The binder covers a largely nonpolar surface of a FeoA family protein from Sporomusaceae, where a loop runs between a helix and neighboring strands, with arginines nearby. It is a helical minibinder of 72 residues that meets this surface with its second and third helices. Every structure and binding outcome here is computed, and nothing has been measured.

Target sequence: MVKPVPIVRLKKGNMVRVVRLLLSSEDSHLRKMAAFGILPGVLIKILQTYPVFVLEVGYTQIALDFEIAKNIIVTLE

Starting binder: SEEEKAAIEEIEKKIKEVAEKAKEQGESSFFADQMRKVLARLKASAGQDPSEFKEFASRALEGLDLWRKLQQ

Co-folded model of the target and the binder:
Amino acid sequence: MVKPVPIVRLKKGNMVRVVRLLLSSEDSHLRKMAAFGILPGVLIKILQTYPVFVLEVGYTQIALDFEIAKNIIVTLE
Amino acid sequence: SEEEKAAIEEIEKKIKEVAEKAKEQGESSFFADQMRKVLARLKASAGQDPSEFKEFASRALEGLDLWRKLQQ
Repeated sequence: MVKPVPIVRLKKGNMVRVVRLLLSSEDSHLRKMAAFGILPGVLIKILQTYPVFVLEVGYTQIALDFEIAKNIIVTLE
Repeated sequence: SEEEKAAIEEIEKKIKEVAEKAKEQGESSFFADQMRKVLARLKASAGQDPSEFKEFASRALEGLDLWRKLQQ
């Protein structure tokens, strides 16, 4: 699938690539996600979607609630 | 094409800057490593798939630019 969608619409096990983040550069959540490596161009694996999203970024796992995860726009790989 | 070559050179230079800055700060090389994988894909698609090249080049540049902004 080549069309970008919010990561929250995808399922456990999907490999996705970040297209953009719908947060302002001044948002502290953006800085936190960037610190974990969630930036445009980076490959991510979805490990869990409920009760919260768990993403594998490199060798690190990060848990995000829906309100944050909905801002991550990705394409399926 | 000359545009694709110029984009590759720009992205490669920016990746080196990311890697150097991360090393100076004792930070992980993860993002630079990810961008090197994107760069390899760009080199493979250059002259083959212009649409794919443009998409991945745009995303790489956006990621590199955002990374730099957040270092300030």

Each variant is built on and compared with the template, the best design so far. Edits always refer to binder residues.

## Variant 1: F31E/F56K

F31, on helix 2, rests against target L39 and V42, and F56, on helix 3, against target R17. Making both charged is predicted to impair binding severely. No reliable pose emerges, perhaps because glutamate is costly to bury against nonpolar side chains, though either edit could contribute.

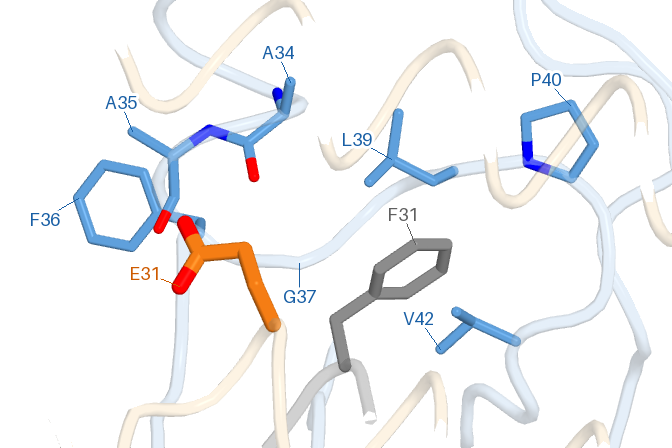
F31E overlaid on the template's pose, with the old side chain gray, the new one orange, and target residues including L39 and V42 blue. In every panel, a dashed line is a polar contact in that particular model; a bond that most other predictions lack is treated as absent in the text.

## Variant 2: F56K/R59A

F56 touches target R17, while R59 lies against target V19 and hydrogen-bonds to T75. Predicted binding is reduced. K56 finds no lasting partner, and A59 only grazes the area around target V19. Charge repulsion from target R17 and the loss of arginine's reach are both plausible causes.

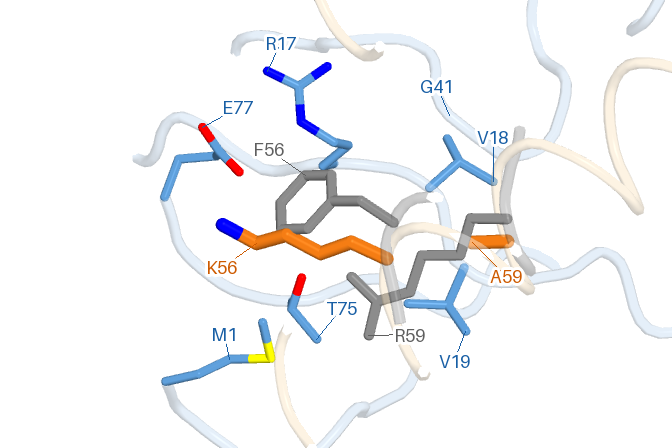
F56K and R59A with target R17, V19 and T75.

## Variant 3: F31M/L70Y

F31 contacts target L39 and V42, and L70, near the end of helix 3, meets target R31 through packing and a backbone hydrogen bond. The modelled interaction gets much weaker. M31 touches target G37 and L39, and Y70 hydrogen-bonds to the backbone of target S25. The binder shifts and loses helix 2 contacts, possibly to accommodate the tyrosine.

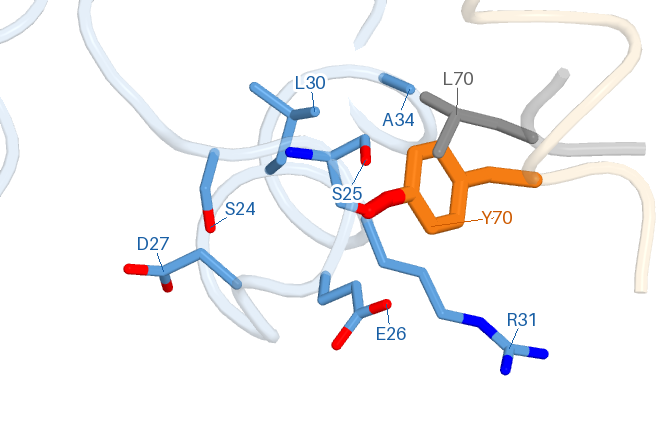
L70Y with target S25, L30, R31 and A34.

## Variant 4: F31L/G63P

F31 sits on target L39 and V42, while G63, within helix 3, just brushes target P40. The pair is expected to reduce affinity sharply. The binder cannot be placed confidently, and proline's tendency to disrupt helices is a likely contributor.

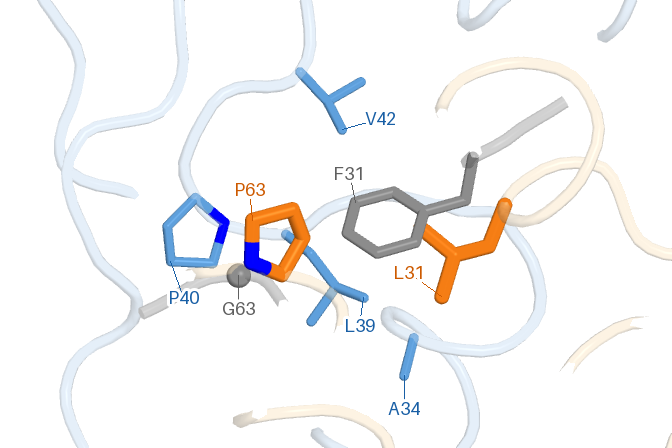
F31L and G63P with target L39, P40 and V42.

## Variant 5: F56L/W67L

These helix 3 aromatics lean on target R17 and L39, respectively. Changing both to leucine is predicted to improve binding, and this becomes the template. Each leucine keeps the same partner, while binder Q34 loses its hydrogen bond to the backbone of target L43. The rings appear dispensable, but the contacts do not explain the gain.

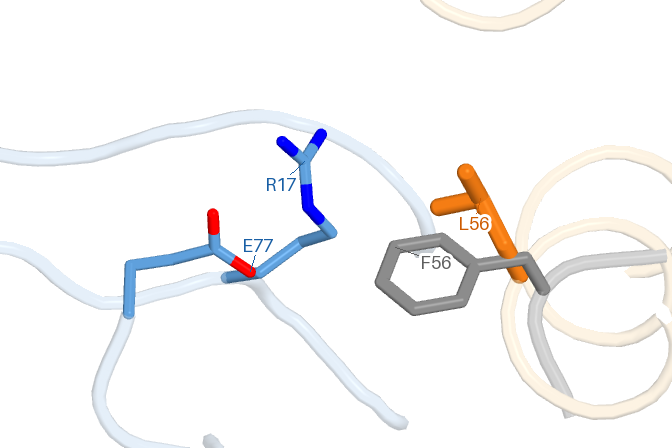
F56L with target R17 and E77.

## Variant 6: R59A/G63T

R59 lies against target V19, and G63 skims target P40. Predicted binding is greatly reduced, with no dependable pose. Threonine may crowd the target loop while alanine gives up packing.

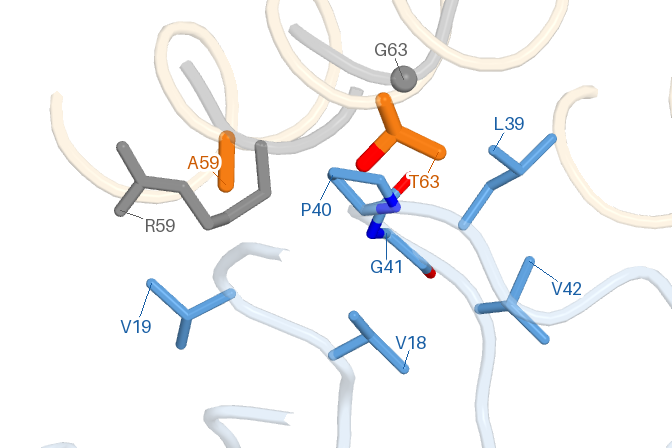
R59A and G63T overlaid on the template's pose, with target V19, L39 and P40.

## Variant 7: Q34Y/R41W

On helix 2, Q34 lightly touches target V42 and L43, and R41 forms a salt bridge with target E77 near the like-charged R17. These edits are predicted to diminish binding substantially. The pose is uncertain, so added bulk and a lost salt bridge are only possible explanations.

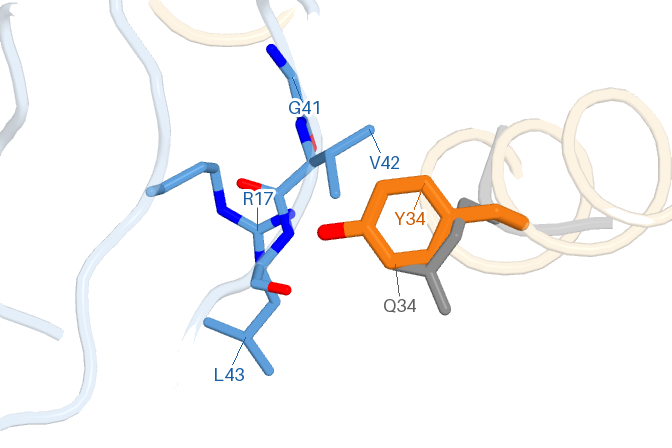
Q34Y overlaid on the template's pose, with target V42 and L43.

## Variant 8: L70T

L70 nestles against target L30 and R31, with a backbone hydrogen bond to the latter. This edit alone makes the modelled interaction far weaker, leaving no reliable pose. Short, polar threonine probably covers the target helix less well, and it is also a poorer helix former.

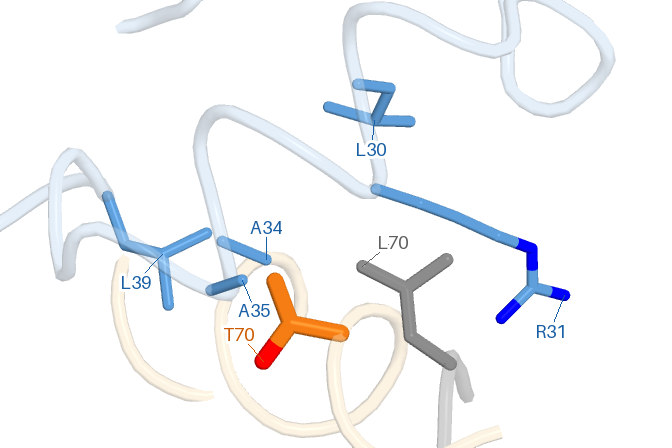
L70T overlaid on the template's pose, with target L30 and R31.

## Variant 9: L66M/L67Y

Both leucines touch target L39, and L66 also reaches target L30. The change is expected to reduce affinity. Both new residues meet target L39 and M66 adds target P40, but neither M66 nor binder L70 now holds target L30. Uncovering that leucine may be the cost.

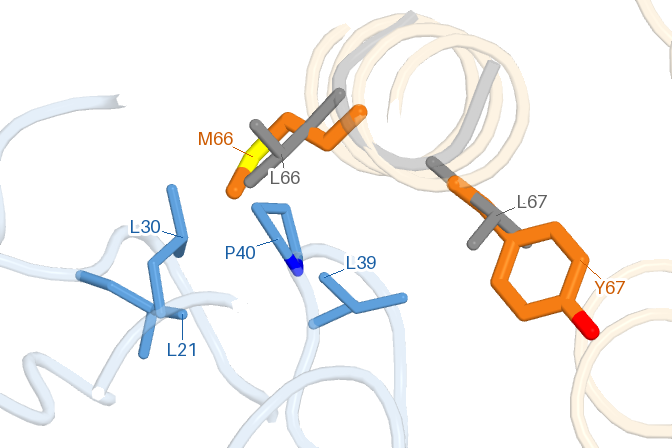
L66M and L67Y with target L30, L39 and P40.

## Variant 10: G63S

G63 makes only glancing contact with target P40. Serine is predicted to impair binding severely. It touches target L39 and hydrogen-bonds to the backbone of P40, yet binder F30 and F31 lose contacts. Glycine probably permits a close approach that even a small side chain disturbs.

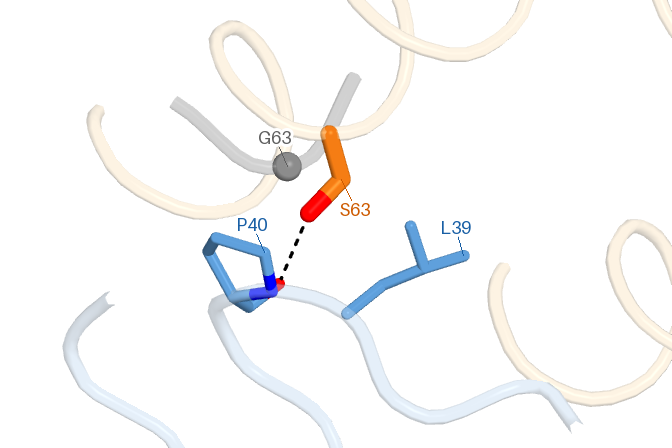
G63S with target L39 and P40.

## Variant 11: L66F/L67M

L66 spans target L30 and L39, and L67 shares the latter. Predicted binding falls steeply. There is no trustworthy pose to inspect, but a rigid ring may fit poorly between the two target leucines.

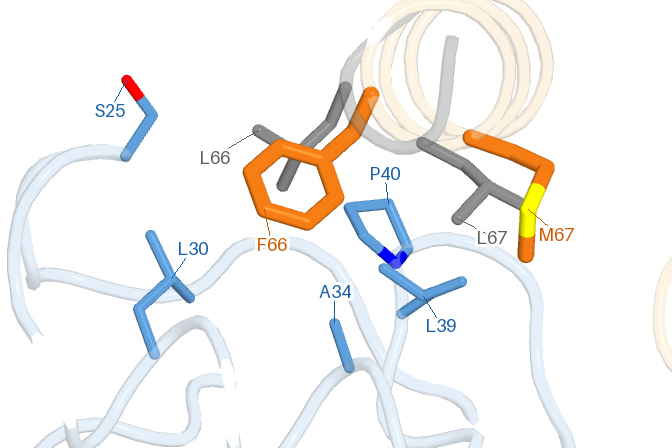
L66F and L67M with target L30, L39 and P40.

## Variant 12: E2G/L66I

E2, on helix 1, has no stable target contact, while L66 touches target L30 and L39. The pair is expected to enhance affinity, and both edits enter the template. I66 keeps those partners and adds target P40, although some contacts elsewhere lapse. G2 remains without a partner, so isoleucine's fit is the likelier cause, but it is not tested alone.

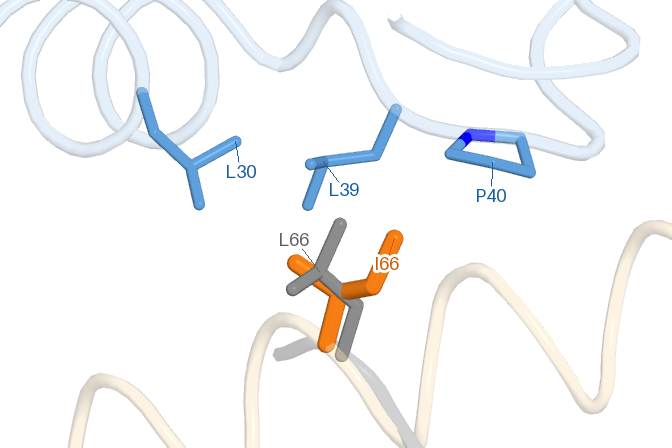
L66I with target L30, L39 and P40.

## Variant 13: Q34Y/L56K

Q34 rests on target V42, and L56 on target R17. The modelled interaction gets weaker. Y34 adds target L39 and a hydrogen bond to the backbone of P40, but the binder shifts and K56 has no lasting contact. Tyrosine's bulk or lysine's charge near target R17 could be responsible.

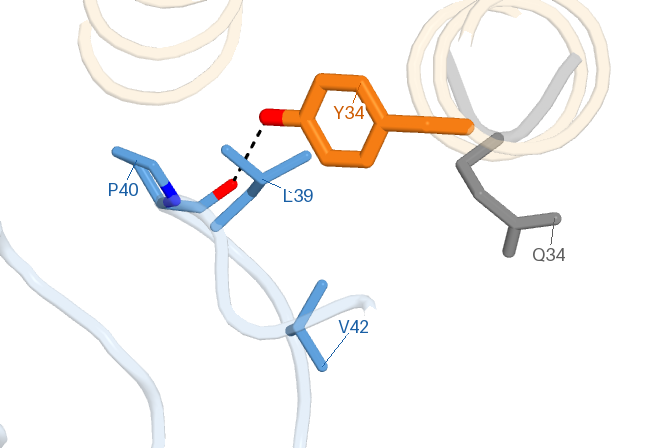
Q34Y with target L39, P40 and V42, the old binder overlaid on the new pose.

## Variant 14: R59I/A60S

R59 contacts target V19, and A60 grazes target P40 and G41. Predicted binding is essentially unchanged, so the template stays. I59 covers target V19 and P40, while S60 has no regular partner. This suggests that nonpolar packing at binder position 59 can serve without the charge.

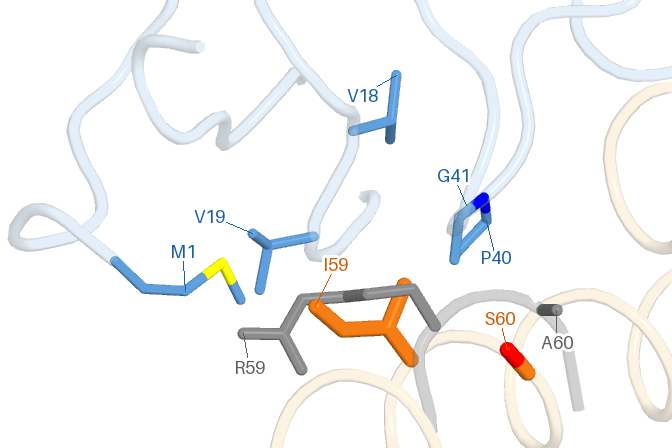
R59I and A60S with target V19, P40 and G41.

## Variant 15: F31A

F31 now lies against target G37 and L39. Trimming it to alanine is predicted to boost binding, and the edit is carried forward. A31 only brushes target A34 and L39, but its neighbors adjust: F30 reaches target T60, Q34 target V57, and M35 target L39. Although other contacts are lost, removing the ring may let helix 2 settle more favorably.

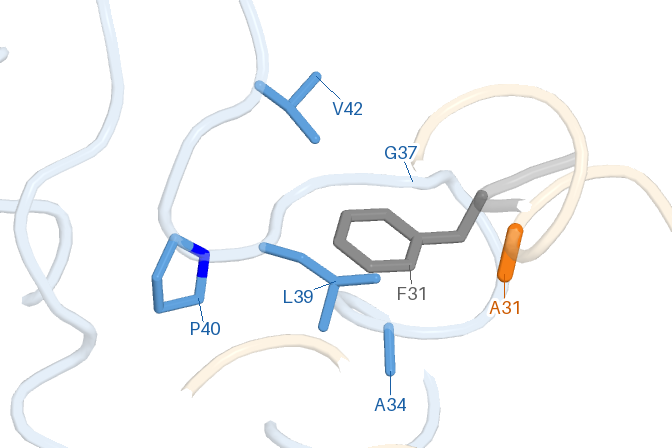
F31A with target A34, G37 and L39.

## Variant 16: Q34M

Q34 sits against target V42 and V57. Methionine leaves predicted binding about the same and is not kept. It adds target G37 and G58, but these contacts apparently offer little beyond what the similarly sized glutamine provides.

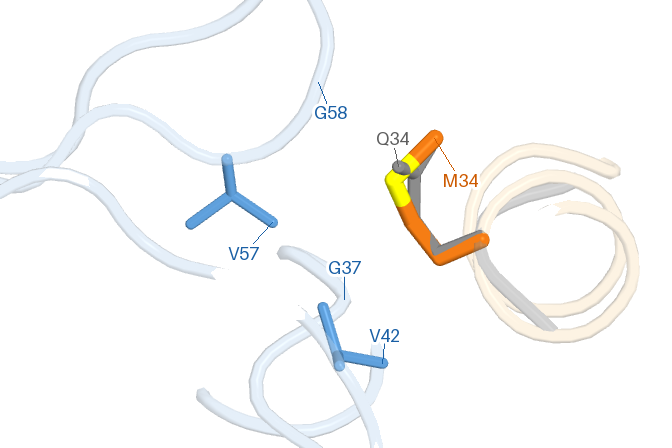
Q34M with target G37, V42, V57 and G58.

## Variant 17: F30Y/R41K

F30 contacts target F36, G37, V57 and T60, while R41 lies near target R17. Expected affinity holds roughly steady, and the template is retained. Y30 hydrogen-bonds to target T60 and the nearby backbone, and K41 preserves the like-charge pairing. The new bonds may merely repay the cost of taking the hydroxyl out of water.

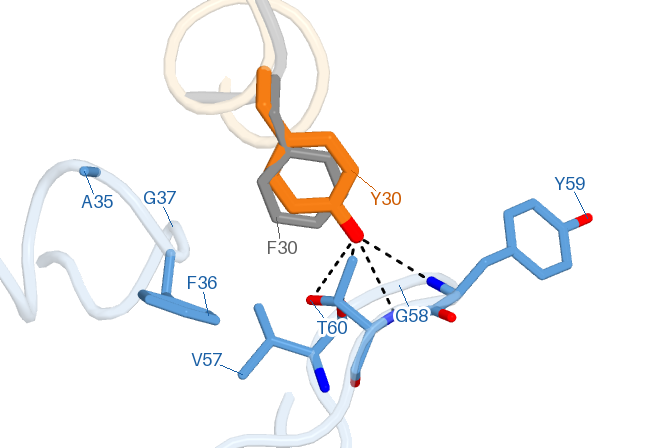
F30Y with target F36, V57, Y59 and T60.

## What this target wants

The best design overall is variant 15, carrying E2G/F31A/F56L/L66I/W67L, with predicted binding far better than the starting binder's.

Final sequence: SGEEKAAIEEIEKKIKEVAEKAKEQGESSFAADQMRKVLARLKASAGQDPSEFKELASRALEGLDILRKLQQ

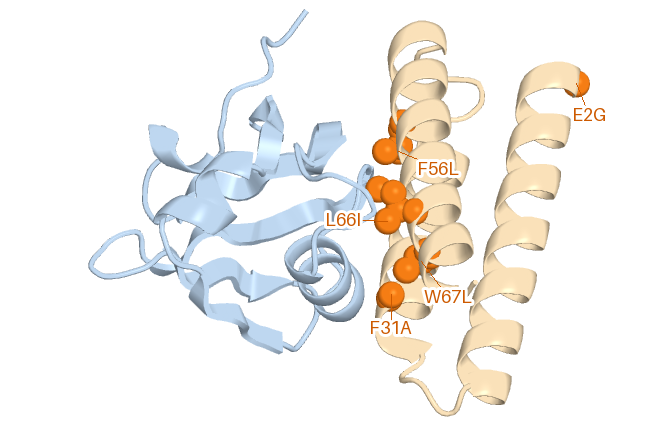
The final complex, with the target pale blue, the binder pale orange, and side chains that differ from the start as orange spheres.

The predictions favor a close, mostly nonpolar fit around target L39 and P40. On binder helix 3, that means glycine at 63, isoleucine at 66 bridging to target L30, and leucine at 70 against target R31. Leucine suffices at 56 and 67, and 59 suits a side chain large enough to cover target V19.

On binder helix 2, they favor a small alanine at 31, with an aromatic ring at 30 against target F36 and T60, flexible glutamine or methionine at 34, and M35 and V38 covering target L39 and V42, respectively.

They argue most directly against serine at binder position 63 and threonine at 70. Lysine at 56, alanine at 59, glutamate at 31 and aromatic rings at 34, 66 or 70 also look unfavorable, though these appear only in paired edits. Extra hydrogen bonds bring no reliable predicted gain, especially when they disturb the surrounding packing.